The target was an esterase from Sulfolobaceae: MQNLEYVFEDVVRIYDTDAQGIAHYAAYYRFFTNTIEKFFNEKVGIPYPNVNEELWFVMVESHAVYHKPVKLGDRLTVLLSVKLLSKKVIRFDLKILNKGDLTTEGYLIQVAINPKIWKSVEIPKEILDKLSLT

The starting binder was a nanobody, numbered sequentially along its chain: EVQLVESGGGLVQPGGSLRLSCTTSTSLSSFDLMGWYRQAPGKQRELVASIITSGNTVYADSMKGRFTISRDNARNTVFLEMNNLTTEDTAVYYCNAVNFFDTTGLDNYWGQGTQVTVSS

Structure prediction before any mutation:
Amino acid sequence: MQNLEYVFEDVVRIYDTDAQGIAHYAAYYRFFTNTIEKFFNEKVGIPYPNVNEELWFVMVESHAVYHKPVKLGDRLTVLLSVKLLSKKVIRFDLKILNKGDLTTEGYLIQVAINPKIWKSVEIPKEILDKLSLT
Amino acid sequence: EVQLVESGGGLVQPGGSLRLSCTTSTSLSSFDLMGWYRQAPGKQRELVASIITSGNTVYADSMKGRFTISRDNARNTVFLEMNNLTTEDTAVYYCNAVNFFDTTGLDNYWGQGTQVTVSS
Repeated sequence: MQNLEYVFEDVVRIYDTDAQGIAHYAAYYRFFTNTIEKFFNEKVGIPYPNVNEELWFVMVESHAVYHKPVKLGDRLTVLLSVKLLSKKVIRFDLKILNKGDLTTEGYLIQVAINPKIWKSVEIPKEILDKLSLT
Repeated sequence: EVQLVESGGGLVQPGGSLRLSCTTSTSLSSFDLMGWYRQAPGKQRELVASIITSGNTVYADSMKGRFTISRDNARNTVFLEMNNLTTEDTAVYYCNAVNFFDTTGLDNYWGQGTQVTVSS
């Protein structure tokens, strides 16, 4: 029971693949991160992951489950949901469909950091409002 | 038992237009993602367009500017407006509905498909 915040189309590129044209496991984090970047830039209207000089989102945990391989040229539908785990911590959940079939699902957990002092901070209200997390 | 019923397919000349409809047996708003896929003879099924409840859409690159997906929650119907059709658009078009679980996985529902044939 998750509210989807964003859907994005990506394509498996040659630099995502091994010699057999199968997506390398690390490529899936490109699909995840690219979708989050597009969500922030296109729907939310703020930069990601460095929002400003006092606010960065820093990854602290990631997880992926690979159900089916994807290959060079496959067009992927990447689905994103977002939730707040605490006033300082955001979780991004991602699912990847290929030709309508679930291939991969995962999550990224990121902490709001003030990079000038390298300490966790509460996400500012104006940022939470733009993310619709209030 | 969720059912998806497509309609609006048929024979059309190149440059023509069609509007496909997909009516769901349950409330349209109960699905996380609705979409249209197509499969031409001898080819794999491919995404045409998809839409989430908030209205955010995705289109395959070759369909951008020609096809439009939309939803009408009151009629439990998702539409695909197809313009400037070519013979390469000939395929069976399938409606798809998806629900995600809080846990791993999804429920994935497909219609029976509607044939679109573009020929002179």

All structures and effects on binding described here were computed, and none was measured.

The first step, D32W/Y59H/F101E/D102A, was predicted to be damaging, so the starting design remained the baseline. Binder D32 had rested against target L4, while the other mutated residues only grazed the target. The variant could not be placed reliably, leaving the cause open.

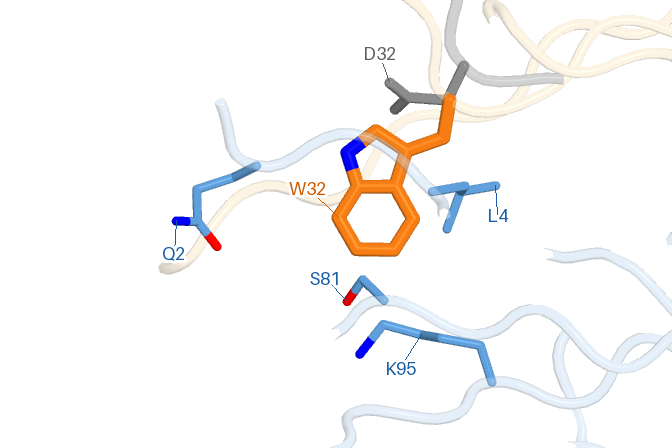
D32W near target Q2, L4, S81 and K95, with the old side chain gray, the new one orange and target residues blue, as in all close-ups. In every panel, a dashed line is a polar contact in that particular model; some don't hold up in repeat predictions, and the text doesn't count them.

D32E/F101K/G105L/L106I left predicted affinity about the same and was not kept. The longer E32 retained target L4 and reached M1, and I106 met target L102 as leucine had. Binder positions 101 and 105 gave up only faint contacts.

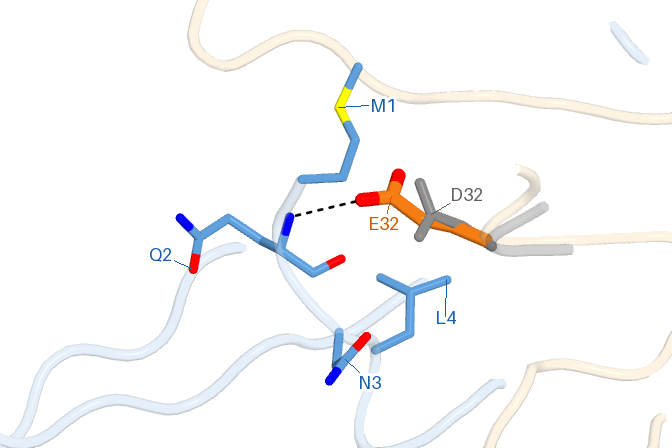
D32E beside target M1, Q2, N3 and L4.

N56F was expected to enhance affinity greatly and became the baseline. In CDR2, asparagine had lain against target Y6 and V7 and hydrogen-bonded to the V7 backbone. Phenylalanine lost that bond but probably suited these aromatic and aliphatic neighbors better. Binder V58 lost target F8 and E9, while CDR3 gained backbone hydrogen bonds from F101 and T103 to target K95 and a salt bridge from D102 to target K83. Part of the benefit may therefore have arisen far from the mutation.

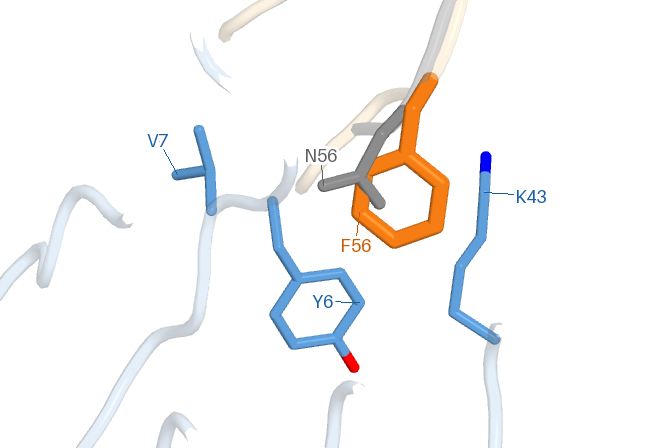
N56F with target Y6, V7 and K43.

F100W came out behind in the prediction and was dropped. In CDR3, phenylalanine had sat against target L4, L79, S81, D93 and K95. Tryptophan kept these, added L80 and L94, and hydrogen-bonded to Q2. The contacts did not explain the loss: touching more of a target need not mean fitting it better.

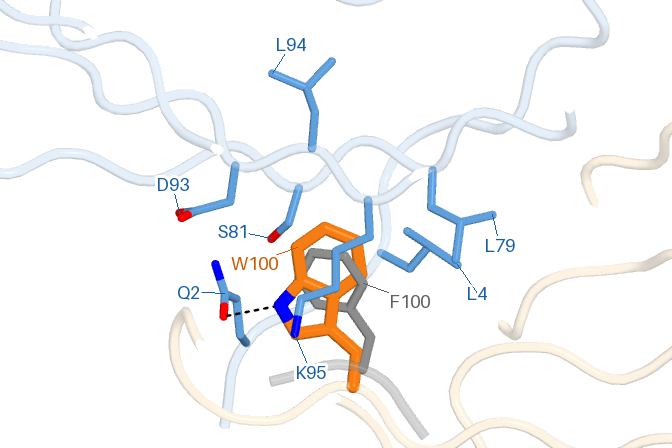
F100W among target Q2, L4, L79, S81, D93, L94 and K95.

V58I was predicted to be tolerated, with no clear gain, and valine stayed. The extra methyl group extended this CDR2 residue's reach from target V7 to F8, apparently to little effect.

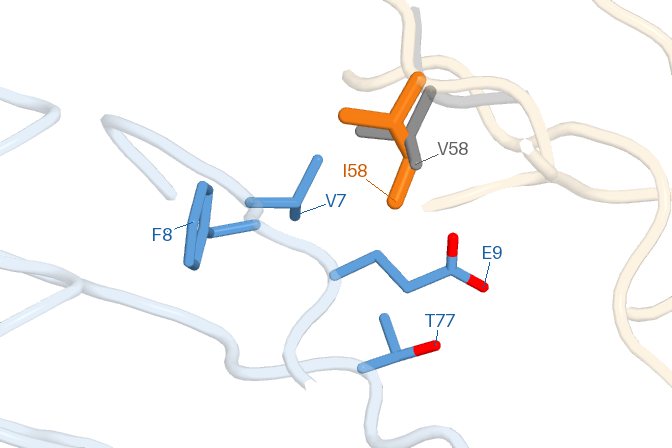
V58I near target V7, F8, E9 and T77.

Predicted affinity was also essentially unchanged by F101L, which was set aside. Both residues bonded to target K95 through their own backbone, an interaction that needs no aromatic ring.

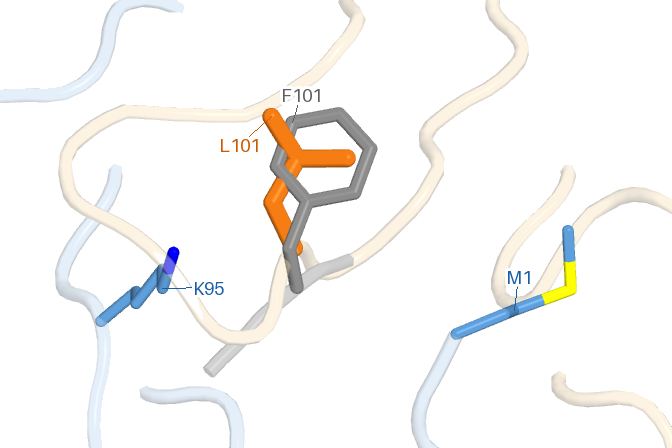
F101L with target M1 and K95.

I52S/F56P/Y59F/T103V was computed to be strongly unfavorable and was discarded. Binder I52 had covered target L4 and V7, F56 had covered Y6 and V7, and T103 had bonded to K95. No dependable binding mode emerged for the variant. Shrinking both hydrophobic CDR2 side chains, with proline also constraining the backbone, was a plausible but untested cause.

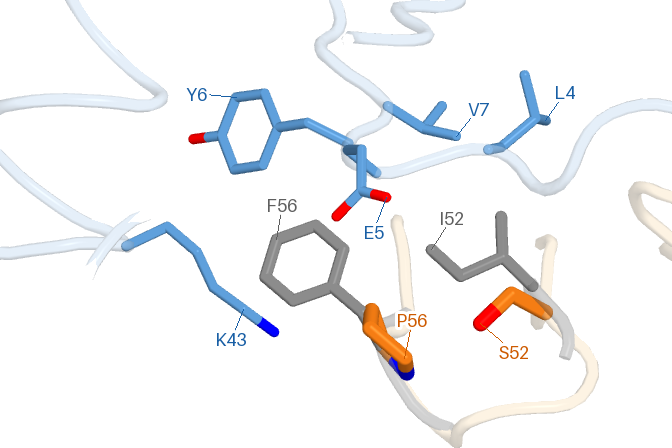
I52S and F56P laid onto the earlier design's pose, near target L4, E5, Y6, V7 and K43.

With N99M/F100V/F101E/T104N, predicted affinity was far lower, and the baseline stood. Valine at binder position 100 kept only target L4 and K95, losing L79, S81 and D93. The backbone bonds from positions 101 and 103 to K95 vanished, as did the salt bridge to K83, and N104 merely brushed target E105. CDR3 seemed to have loosened broadly, although D102 found target M1.

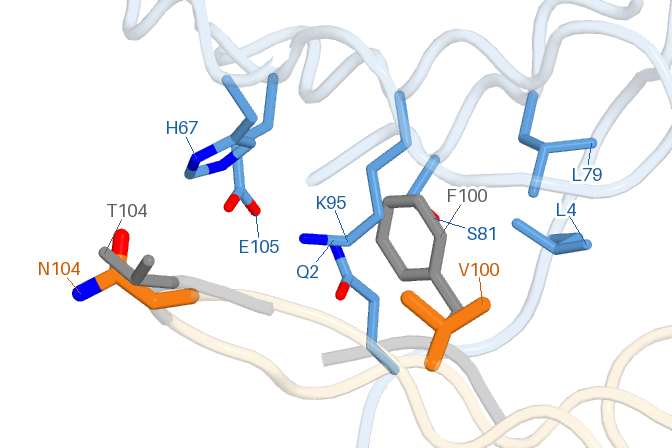
F100V and T104N with target Q2, L4, L79, S81, K95 and E105.

V98I/F100W/F101L/T104S came out ahead in the prediction and was carried forward. Binder S104 hydrogen-bonded to target E105, which threonine had only leaned against. W100 added target N3 and L94 to the phenylalanine's contacts, I98 made no stable contact, and T103 lost its bond to K95. Alone, F100W had been unfavorable and F101L neutral, so the gain presumably involved the other mutations or the combination. A hydroxyl paired with a carboxylate was one reasonable contributor.

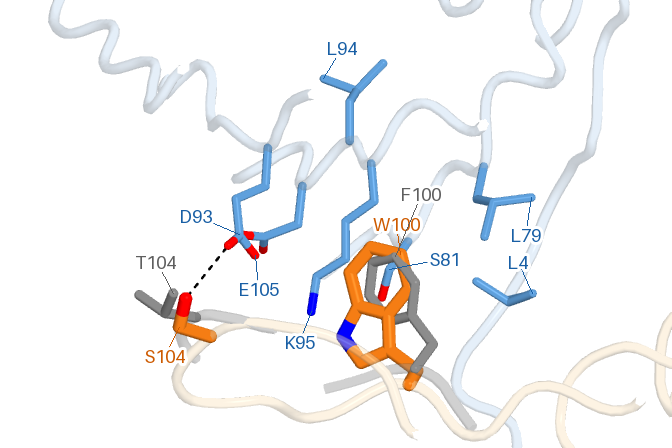
F100W and T104S with target L4, L79, S81, D93, L94, K95 and E105.

The next step, F56I/N108I, was predicted to be advantageous and gave a new baseline. I56 kept target Y6 and reached K43, while binder I52 gained Y6 and V58 regained F8 and E9. In CDR3, I108 traded a hydrogen bond to the target G100 backbone for light contact with L97, G100 and L102. A smaller hydrophobe at 56 may have let CDR2 settle closer, though neither mutation was tried alone.

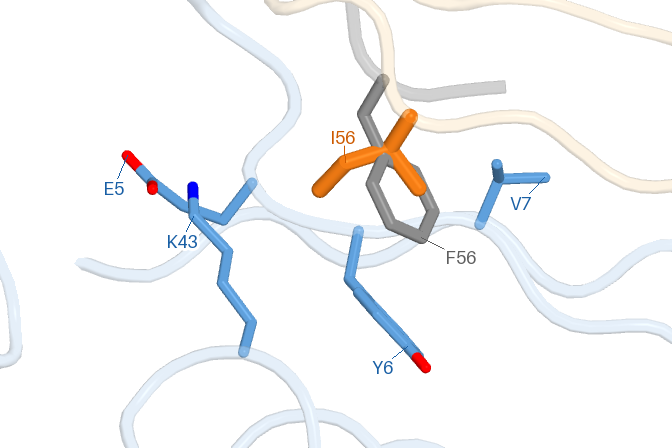
F56I beside target E5, Y6, V7 and K43.

I52L made no appreciable difference to predicted affinity and was not adopted. Leucine covered target L4, Y6 and V7 just as isoleucine had, suggesting that either shape served this patch. Binder L33 and I98 lost target L79 and L97, respectively, without evident cost.

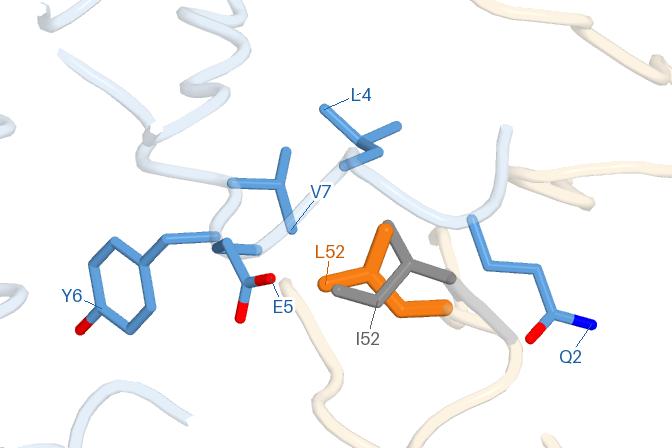
I52L with target Q2, L4, E5, Y6 and V7.

D32M/S54Q/V58H/W100Y was expected to reduce affinity sharply and was rejected. Binder Y100 retained only target K95 from the tryptophan's broad footprint, M32 lost the aspartate's hydrogen bond to target N3, and H58 kept E9 but left V7 and F8. Binder I52 and I56 also slipped off Y6. A new bond from Q54 to the target L4 backbone apparently could not offset losses across all three loops.

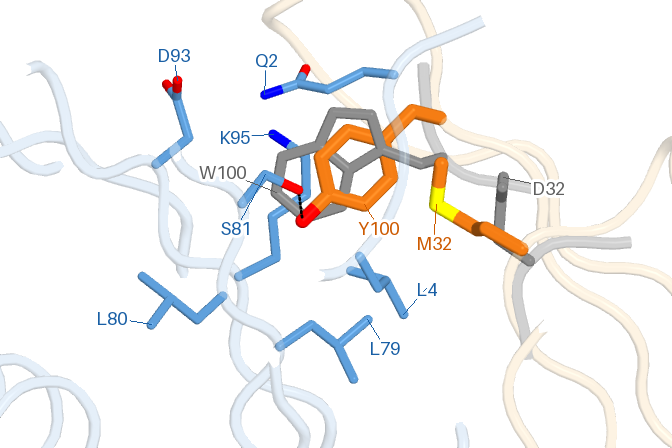
W100Y and D32M near target Q2, L4, L79, S81, D93 and K95.

S54T/S104Y/L106A/I108K fell far behind in the prediction and was not retained. Binder L106 had lain across target L79, K95, L97 and L102, whereas alanine scarcely reached L102. Y104 exchanged the hydrogen bond to target E105 for one to H63, and K108 formed a salt bridge with target D101. The lost hydrophobic cover may have outweighed these polar additions, which must compete with water.

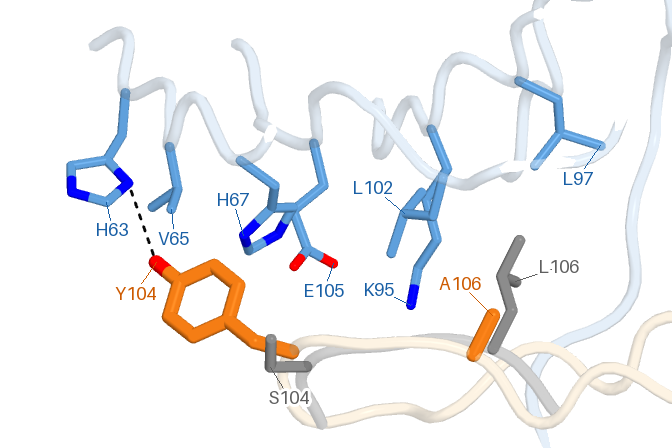
S104Y and L106A with target H63, V65, K95, L97, L102 and E105.

G105R was computed to be unfavorable, so glycine stayed. The backbone of binder G105 had hydrogen-bonded to target K95 and E105. Arginine lost both bonds and only skimmed K95, and binder L101 lost its backbone bond to K95 too. The side chain seemed to disturb the loop's fit.

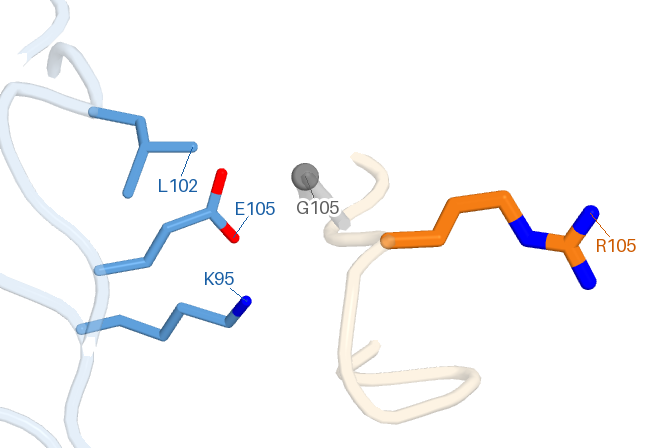
G105R near target K95, L102 and E105.

Y59S/L101K was predicted to be tolerated but brought no improvement, leaving the baseline as it was. Binder position 59 stayed at the fringe of target E9, and K101 preserved the backbone bond to target K95. Neither side chain appeared to matter much.

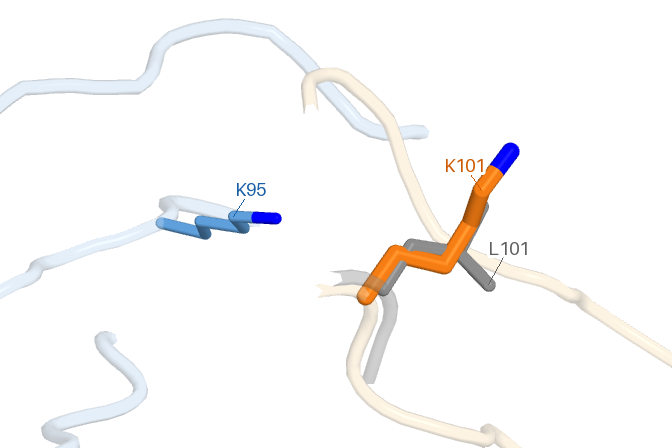
L101K beside target K95.

Predicted affinity was lower with G105S, which was dropped. Even this small side chain cost the same backbone bonds as arginine, suggesting that the loop needed glycine's compactness or conformational freedom. Leucine had been tolerated here in the second step, but in a design where those bonds had not yet formed.

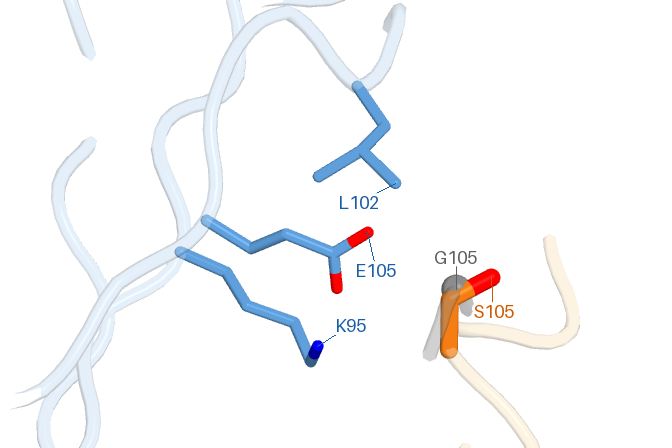
G105S near target K95, L102 and E105.

L33I/I98W/G105D/I108M was predicted to be severely damaging and was rejected. In CDR1, I33 shifted from target L79 to L4, while binder W98 reached L79 and M108 lay against target L97 and G100. D105 lost the glycine's backbone bonds, S104 lost its bond to target E105, and L106 left L79 and K95. This resembled the single mutations at 105, though the other changes may have added to the loss.

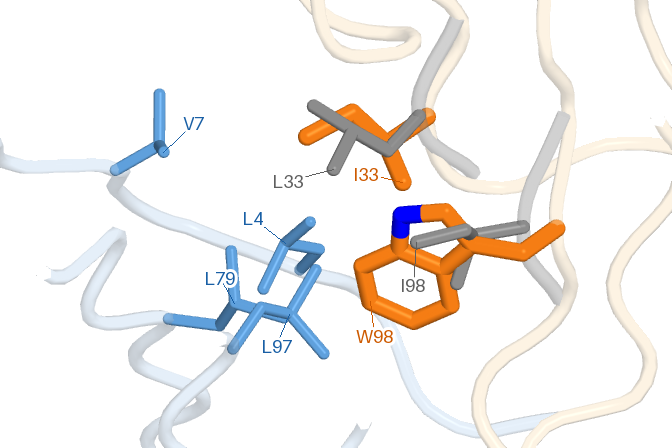
I98W and L33I with target L4, V7, L79 and L97.

The best design overall carried N56I/V98I/F100W/F101L/T104S/N108I and had far higher predicted affinity than the start: EVQLVESGGGLVQPGGSLRLSCTTSTSLSSFDLMGWYRQAPGKQRELVASIITSGITVYADSMKGRFTISRDNARNTVFLEMNNLTTEDTAVYYCNAINWLDTSGLDIYWGQGTQVTVSS

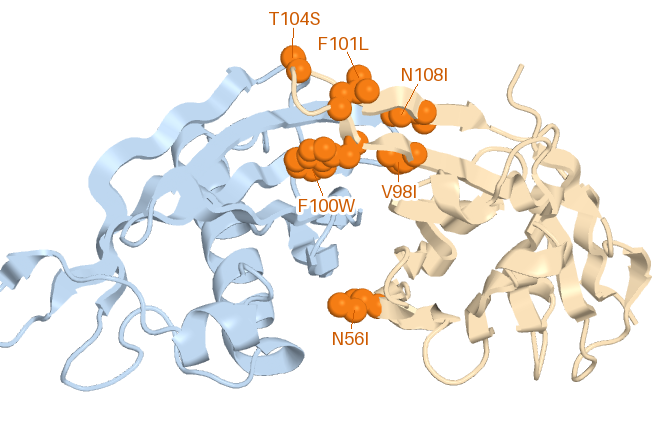
The final complex, with the target pale blue, the binder pale orange and side chains that differ from the start as orange spheres.

Against this target, the predictions favored hydrophobic CDR2 side chains over target L4, Y6, V7 and F8: isoleucine or leucine at binder position 52, isoleucine or phenylalanine at 56, and valine or isoleucine at 58. In CDR3 they favored a large aromatic at 100 against target L4, L79 and K95, with tryptophan coming out ahead only alongside other mutations. They also favored leucine at 106 over target L79, L97 and L102, serine at 104 facing target E105, and glycine at 105 to preserve backbone bonds to K95 and E105. Position 101 worked through its backbone and accepted phenylalanine, leucine or lysine. Binder D32 bonded to target N3, and the framework salt bridges from R45 to target D101 and from D61 to target R75 were present at both start and finish, though never tested by mutation.

The clearest thing to avoid was a side chain at 105 once its backbone was engaged. On the weaker evidence of combined mutations, the predictions also disfavored shrinking 52, 100 or 106, proline at 56, tyrosine at 100, and trading hydrophobic cover for scattered polar contacts.